The binder covers a patch of Thiol-disulfide oxidoreductase DCC, from Verrucomicrobiota, made of a glutamate-rich helix end, the proline-containing loop after it, and the edge of a nearby strand. The binder is a 94-residue minibinder, and the target sequence may be one domain of the full protein. Nothing here is measured in a lab: structures and outcomes alike are computed.

Target sequence: MRQDNRGVIYFDGVCGLCNRFVRFVLRRDRRHVFRYAPLQGASFHNLVEESGIPPRSDSLVVVWYTGEGREQIFVRGQAVLVILRQLPSYRWLAALLGILPLPWLDRLYDRVAAGRYRFFGKSEICRKPTEEEERYFLD

Starting binder: SREALVDELLRRADRLKEPAAKADALEKLRRLRDARSPAEVEALAREFSALDIARDFFEGQPGGVYDLDEMRENFRLAKRLFDELYREFGIPPQ

In silico complex, binder last:
């Protein structure tokens, strides 16, 4: 059914925090509305070439497809919110964070993002999904 | 036509809210509107591309949520503007 909402999460594939977050989301996305692709992969490259968005604007980008055929891009704090709204156990957290003015939400996001490599590690190569996870990764 | 494409892009750029990106988009569009020779068009194409204009439109919309269809249309219109300029002045396609 093409009327269901779906999303693609573009994440920093060499970032330990981002990989943990994506795995967290995958395990809790029971309806499997999300697919996953690294910012370093072909899927994001094609998106840049079609739309003219910056090749790398942030560490987390979500493209959201509505059942009406409209497509939206969410970045930074708004990307986190749209993801959490789709996780039944975490809608309350999305509601709480959604009370914050956007500049404060993005400051919180930026603080976490700035420390992501120091506290969670960086690899030279994008982490690969497990065999169980592969069907939800685009690249 | 060149005039119609420039007018539409200028209307879209006037709606941008981030001042620096808005100013950059308007400046690029005005220079393309005012080009009068093949040498001017070629000089402008070396300075910036349709992609640079599309990125100004993206950066001109603060807030963290963007309409991807609108972004694609802005980029398509910018590409068409360069194509019209190349055709008008007899410049081979890039």
């Amino acid at each position: 059914m093409r009327q269901d909402n779906r999303g693609v999460i573009y994440f920093d594939g060499v970032c330990g925090l981002c990989n943990r977050f994506v795995r967290f989301v995958l395990r809790r996305d029971r309806r499997h509305v999300f697919r996953y692709a690294p910012l370093q992969g072909a899927s994001f490259h094609n998106l840049v070439e079609e739309s003219g968005i910056p090749p790398r604007s942030d560490s987390l980008v979500v493209v959201w497809y509505t059942g009406e055929g409209r497509e939206q891009i969410f970045v930074r704090g708004q990307a986190v919110l749209v993801i959490l709204r789709q996780l039944p156990s975490y809608r309350w957290l999305a509601a709480l964070l959604g009370i914050l003015p956007l500049p404060w939400l993005d400051r919180l996001y930026d603080r976490v993002a700035a420390g992501r490599y120091r506290f969670f590690g960086k690899s030279e190569i994008c982490r690969k999904p497990t065999e169980e996870e592969e069907r939800y990764f685009l690249d | 036509s060149r005039e119609a494409l420039v007018d539409e892009l200028l209307r879209r750029a006037d709606r941008l809210k981030e001042p620096a990106a808005k100013a950059d988009a308007l400046e690029k569009l005005r220079r393309l509107r005012d080009a009068r020779s093949p040498a001017e068009v070629e000089a402008l194409a070396r300075e910036f591309s349709a992609l640079d204009i599309a990125r100004d439109f993206f950066e001109g919309q603060p807030g963290g949520v963007y309409d991807l269809d609108e972004m694609r249309e802005n980029f398509r219109l910018a590409k068409r503007l360069f194509d019209e300029l190349y055709r008008e002045f007899g410049i081979p396609p890039q």

In the starting model, the binder's residues 64 to 68 run along the target's E71 to V75, joined by backbone hydrogen bonds. Its fourth and fifth helices cover the target's E49 to P54. Every substitution is in the binder, and each round is made from, and compared with, the best design so far.

## Round 1: The strand

What happens when the binder's short strand takes V65A and Y66E?

Result: Predicted binding is far weaker. V65 rested against the target's F74 and Q78, whereas alanine only grazes its I73. Glutamate loses the backbone hydrogen bond that Y66 made to that isoleucine, and the binder's G64 loses its bond to the target's V75. Side-chain changes appear able to loosen the backbone pairing, so the starting design stays.

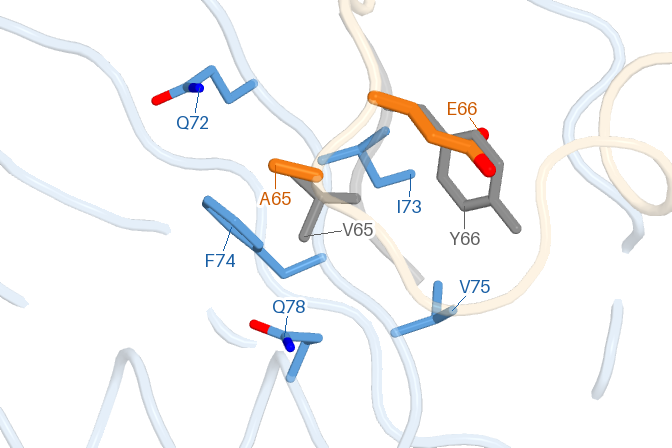
Y66E and V65A beside the target's Q72 to V75 and Q78, with old side chains gray, new ones orange and target residues blue. The close-ups each come from a single predicted structure, whose polar contacts are dashed; the description keeps to bonds found in a majority of the models.

## Round 2: Alanine, tyrosine and leucine

How does the binder fare with A54S in the fourth helix, Y66L in the strand and L68F in the fifth helix?

Result: Computed binding falls steeply, and no reliable complex emerges. L68 had nestled among the target's L47, E71 and I73, beside the strand pairing at Y66, while A54 hardly reached the target. A rigid phenyl ring may fit poorly in leucine's place, but the three substitutions cannot be separated.

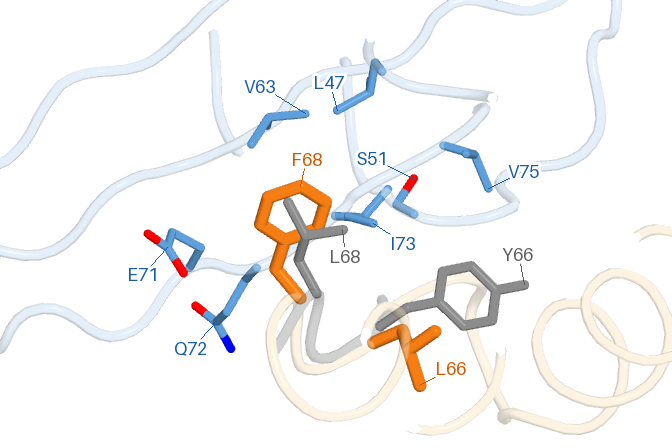
L68F and Y66L with the target's L47, S51, V63, E71 to I73 and V75.

## Round 3: Polar replacements

What do F58S in the fourth helix, G64D in the loop and D69S in the fifth helix do together?

Result: They are expected to reduce affinity greatly, leaving the binder's placement uncertain. Serine removes the ring that lay against the target's P54, and aspartate adds bulk and charge where G64 bonded to the target's V75. Any relief from removing D69's charge near the target's E71 is evidently not enough.

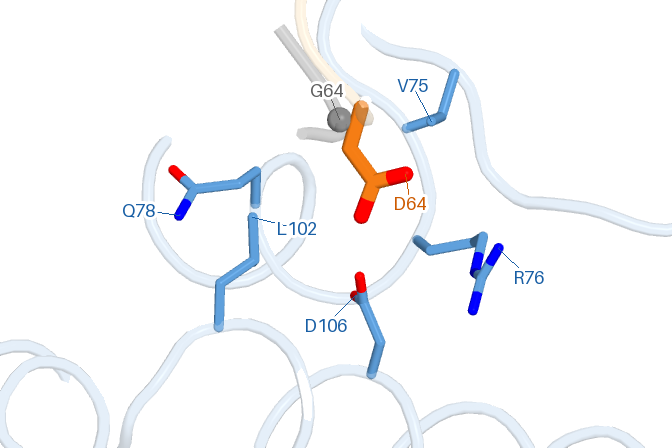
G64D with the target's V75, R76, Q78, L102 and D106.

## Round 4: Branching and hydroxyls

How does G64I in the loop work alongside V65S in the strand and F75Y in the fifth helix?

Result: The set is predicted to diminish binding severely, with no dependable docking. Branched isoleucine restricts the backbone at position 64, and serine gives up the nonpolar surface that met the target's F74. Tyrosine adds a hydroxyl to the ring covering the target's E49 to G52. Any of these could contribute.

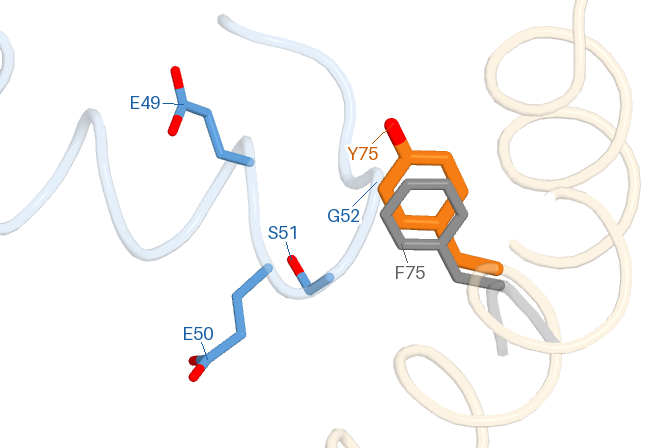
F75Y with the target's E49, E50, S51 and G52.

## Round 5: Strand and fifth helix

Where do V65T in the strand and D69E and R72P in the fifth helix take the design?

Result: Computed binding goes down sharply, and the binder finds no convincing position. R72 had formed salt bridges with the target's E50 and E71. Proline removes them and, lacking an amide hydrogen, may break the helix. Threonine also brings a hydroxyl to the contact with the target's F74, while position 69 stays negative.

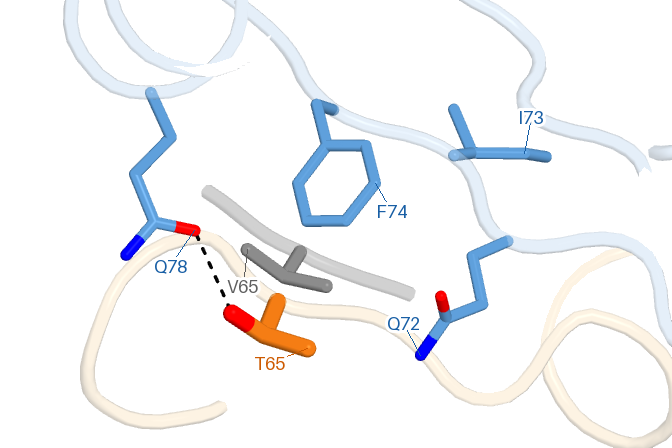
V65T with the target's Q72, I73, F74 and Q78.

## Round 6: Amides and a lysine

What follows from L51Q and R55K in the fourth helix, with D69N in the fifth?

Result: Predicted binding is stronger, and all three substitutions are carried forward. Leucine only leaned on the target's G52; glutamine keeps that contact and hydrogen-bonds to the backbone of G52 and I53. Lysine settles against the target's P54, which arginine merely brushed. Asparagine removes the negative charge near the target's E71. Each is a plausible help, though none is tested alone.

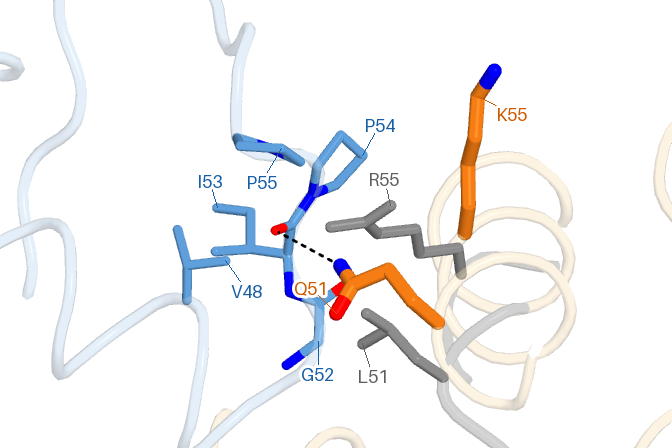
L51Q and R55K with the target's V48 and G52 to P55.

## Round 7: Aspartate and lysine

What is the effect of D67Q in the strand and K79R in the fifth helix?

Result: Expected affinity is about the same, and the pair is not kept. Before and after, position 67 only skims the target around R70 and E71, and position 79 scarcely reaches its E49. Both seem too peripheral for these changes to matter.

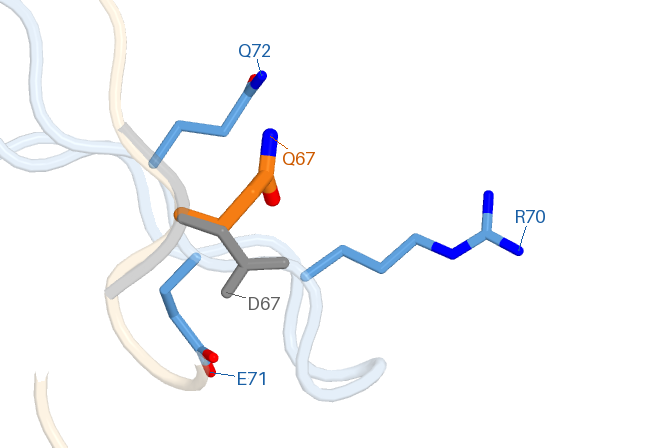
D67Q with the target's R70, E71 and Q72.

## Round 8: Two rings and a glycine

How does the binder respond to F58D in the fourth helix, G64A in the loop and Y66V in the strand?

Result: Predicted binding is much weaker. Aspartate loses F58's contact with the target's I53 and P54. Alanine reaches the target's Q78 and L102, but G64's backbone bond to its V75 is gone. Valine keeps the backbone bond to the target's I73, yet no longer covers V75 as tyrosine did. The new contacts apparently cannot replace the old ones.

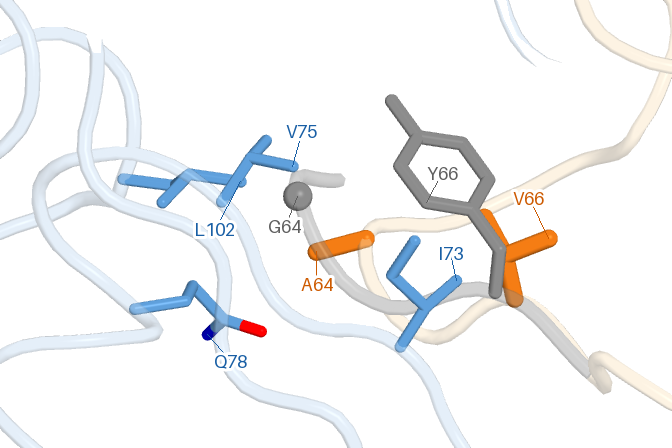
Y66V and G64A with the target's I73, V75, Q78 and L102.

## Round 9: Methionine and alanine

What comes of A54M in the fourth helix and L85A in the fifth?

Result: The pair is predicted to boost binding, and both join the best design so far. Methionine lies against the target's G52, as alanine did, and position 85 has no lasting target contact in either form. A longer side chain might cover that glycine more fully, but the contacts do not explain the gain.

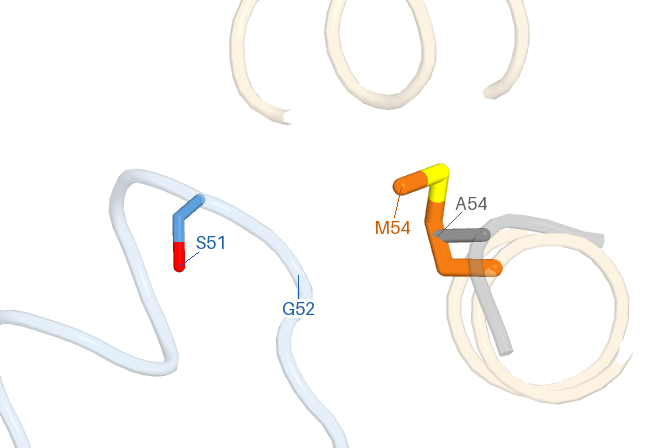
A54M with the target's S51 and G52.

## Round 10: Glutamate, isoleucine and leucine

What if the binder takes F58E in the fourth helix, V65I in the strand and K79L in the fifth helix?

Result: Computed binding goes down, so these are set aside. Glutamate still touches the target's P54 and forms a salt bridge with its R56, but loses its I53. The binder's Q51 also loses its hydrogen bonds to that loop. Isoleucine keeps valine's contacts and position 79 had little to lose, so the likelier cost lies around position 58.

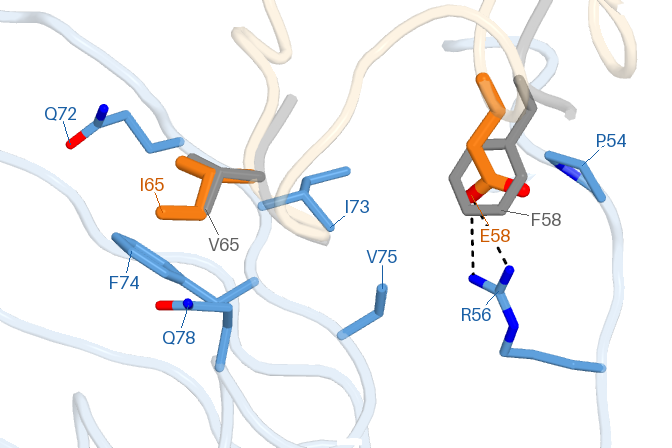
V65I and F58E with the target's P54, R56, Q72 to V75 and Q78.

## Round 11: Glutamine and phenylalanine

How do Q51E in the fourth helix and F75H in the fifth compare?

Result: Predicted binding is essentially unchanged, and Q51 and F75 remain. Glutamate, unable to donate hydrogen bonds as glutamine does, loses steady contact with the target. Histidine still covers the target's S51 and G52 and adds hydrogen bonds to the backbone of its E49, E50 and G52. A loss and a gain may be cancelling.

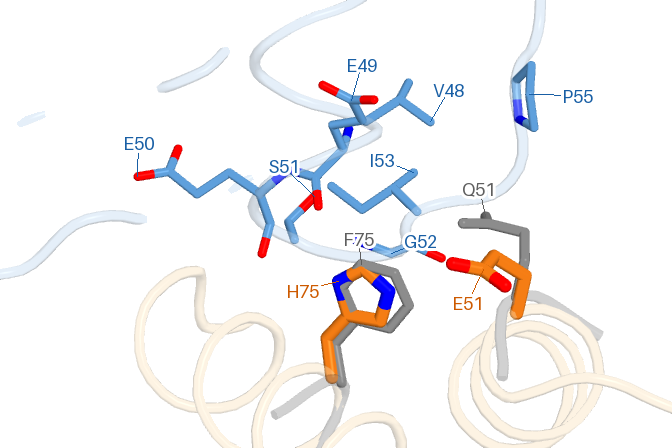
F75H and Q51E with the target's V48 to I53 and P55.

## Round 12: Glycine and proline

What do K55G in the fourth helix and L68P in the fifth bring?

Result: They are expected to reduce affinity drastically, and no trustworthy arrangement is found. By now K55 only grazes the target's P54, but L68 has both side-chain contacts and a backbone bond to the target's E71. Proline cannot donate a backbone hydrogen bond, and glycine may loosen the other helix.

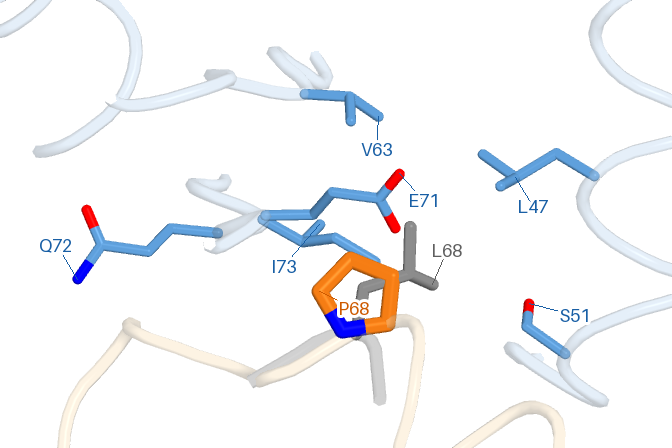
L68P with the target's L47, S51, V63 and E71 to I73.

## Round 13: Arginine and valine

How does G64R in the loop combine with L68V in the fifth helix?

Result: Computed binding drops a long way. Arginine forms a salt bridge with the target's D106, but sits near its positive R76 and loses the backbone bond to its V75. Valine keeps the bond to the target's E71, though it no longer reaches L47. Again, a new salt bridge does not appear to repay the losses.

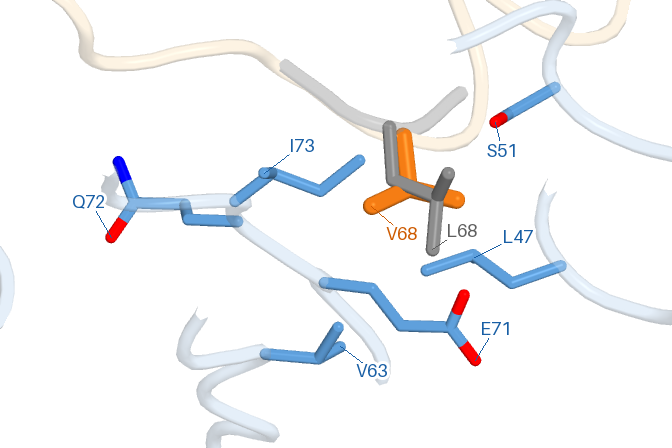
L68V with the target's L47, S51, V63 and E71 to I73.

## Round 14: Glutamate and methionine

What happens with G64E in the loop and R72M in the fifth helix?

Result: Predicted binding is far weaker, with no credible bound structure. Methionine cannot keep R72's salt bridge to the target's E71, and glutamate replaces the glycine bonded to its V75. Every replacement of G64 has come with a large predicted loss, which makes it a suspect without clearing the methionine.

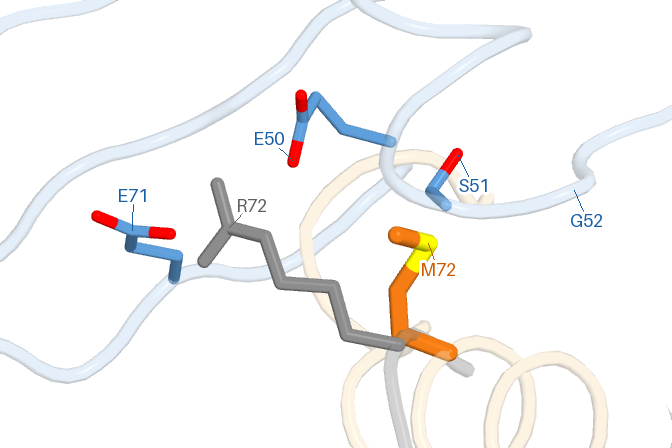
R72M, laid onto the earlier design's pose, with the target's E50 to G52 and E71.

## Round 15: Along the strand

How does the design fare with G64A, Y66L and L68E, spanning loop, strand and fifth helix?

Result: Together they are predicted to diminish binding greatly, and the complex is too uncertain to inspect. The old residues all made backbone bonds to the target's strand. Leucine removes the ring that covered the target's I73 and V75, and glutamate would put a negative charge among its L47, I73 and E71, probably an unwelcoming setting.

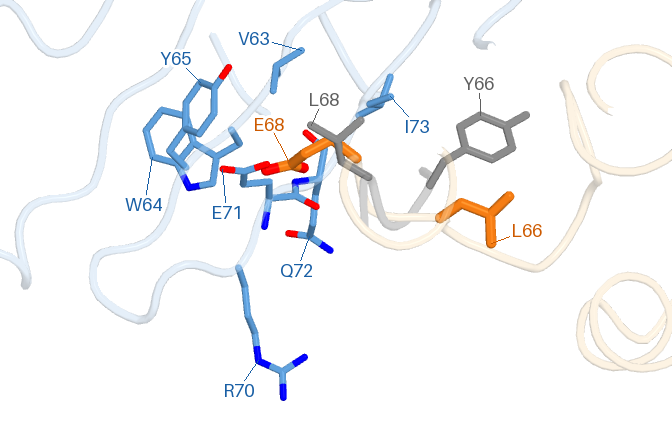
L68E and Y66L, laid onto the earlier design's pose, with the target's V63 to Y65 and R70 to I73.

## Round 16: Arginine to serine

What does R72S, in the fifth helix, do on its own?

Result: It is expected to enhance affinity, and it is kept. Serine gives up the salt bridge to the target's E71 but stays against its E50 and hydrogen-bonds to that residue's backbone. The binder's L68 also loses contact with the target's L47, so neither that contact nor the salt bridge seems essential. A short hydrogen-bond donor may suit this spot, something neither proline nor methionine offers.

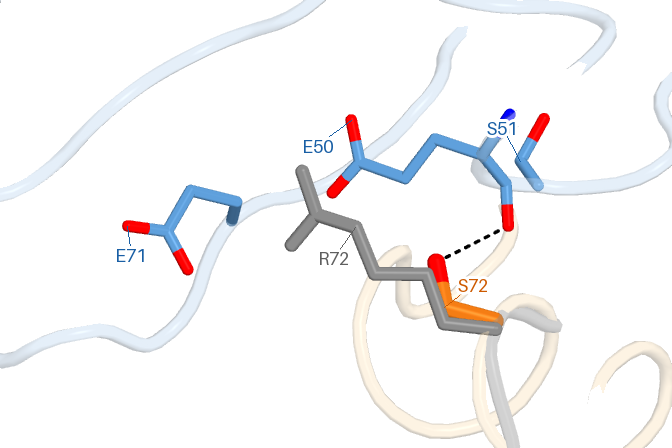
R72S with the target's E50, S51 and E71.

## What this target wants

The best design overall comes from round 16 and carries L51Q, A54M, R55K, D69N, R72S and L85A. Its modelled interface is confident, and its predicted binding is far stronger than at the start.

Final binder: SREALVDELLRRADRLKEPAAKADALEKLRRLRDARSPAEVEALAREFSAQDIMKDFFEGQPGGVYDLNEMSENFRLAKRLFDEAYREFGIPPQ

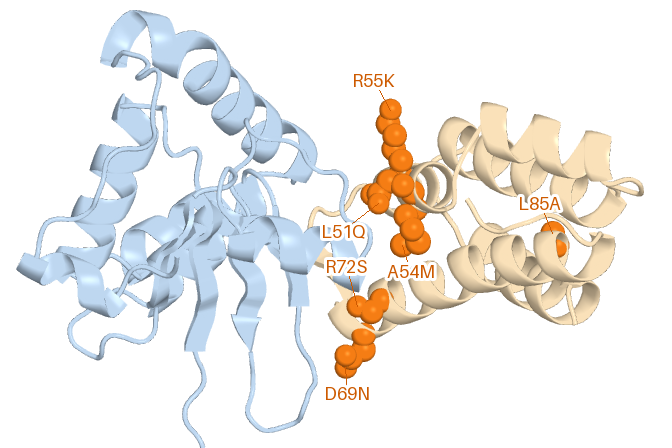
The whole final complex, with the target pale blue, the binder pale orange and side chains that differ from the start as orange spheres.

The predictions favor preserving the pairing with the target's E71 to V75. On the binder, that means glycine at 64, a branched nonpolar residue at 65 against the target's F74, tyrosine at 66 over its I73 and V75, and leucine at 68. These positions were only changed in combinations, so their individual importance is inferred.

Over the target's E49 to P54, the predictions favor phenylalanine at binder position 58 and a ring at 75, with methionine at 54 and lysine at 55 alongside. They also favor neutral side chains that hydrogen-bond to the target's backbone: glutamine at 51, asparagine at 69 and, with the most direct evidence, serine at 72.

They argue against any side chain at 64, proline at 68 or 72, acidic residues at 58, 66 or 68, and trading backbone hydrogen bonds for new salt bridges.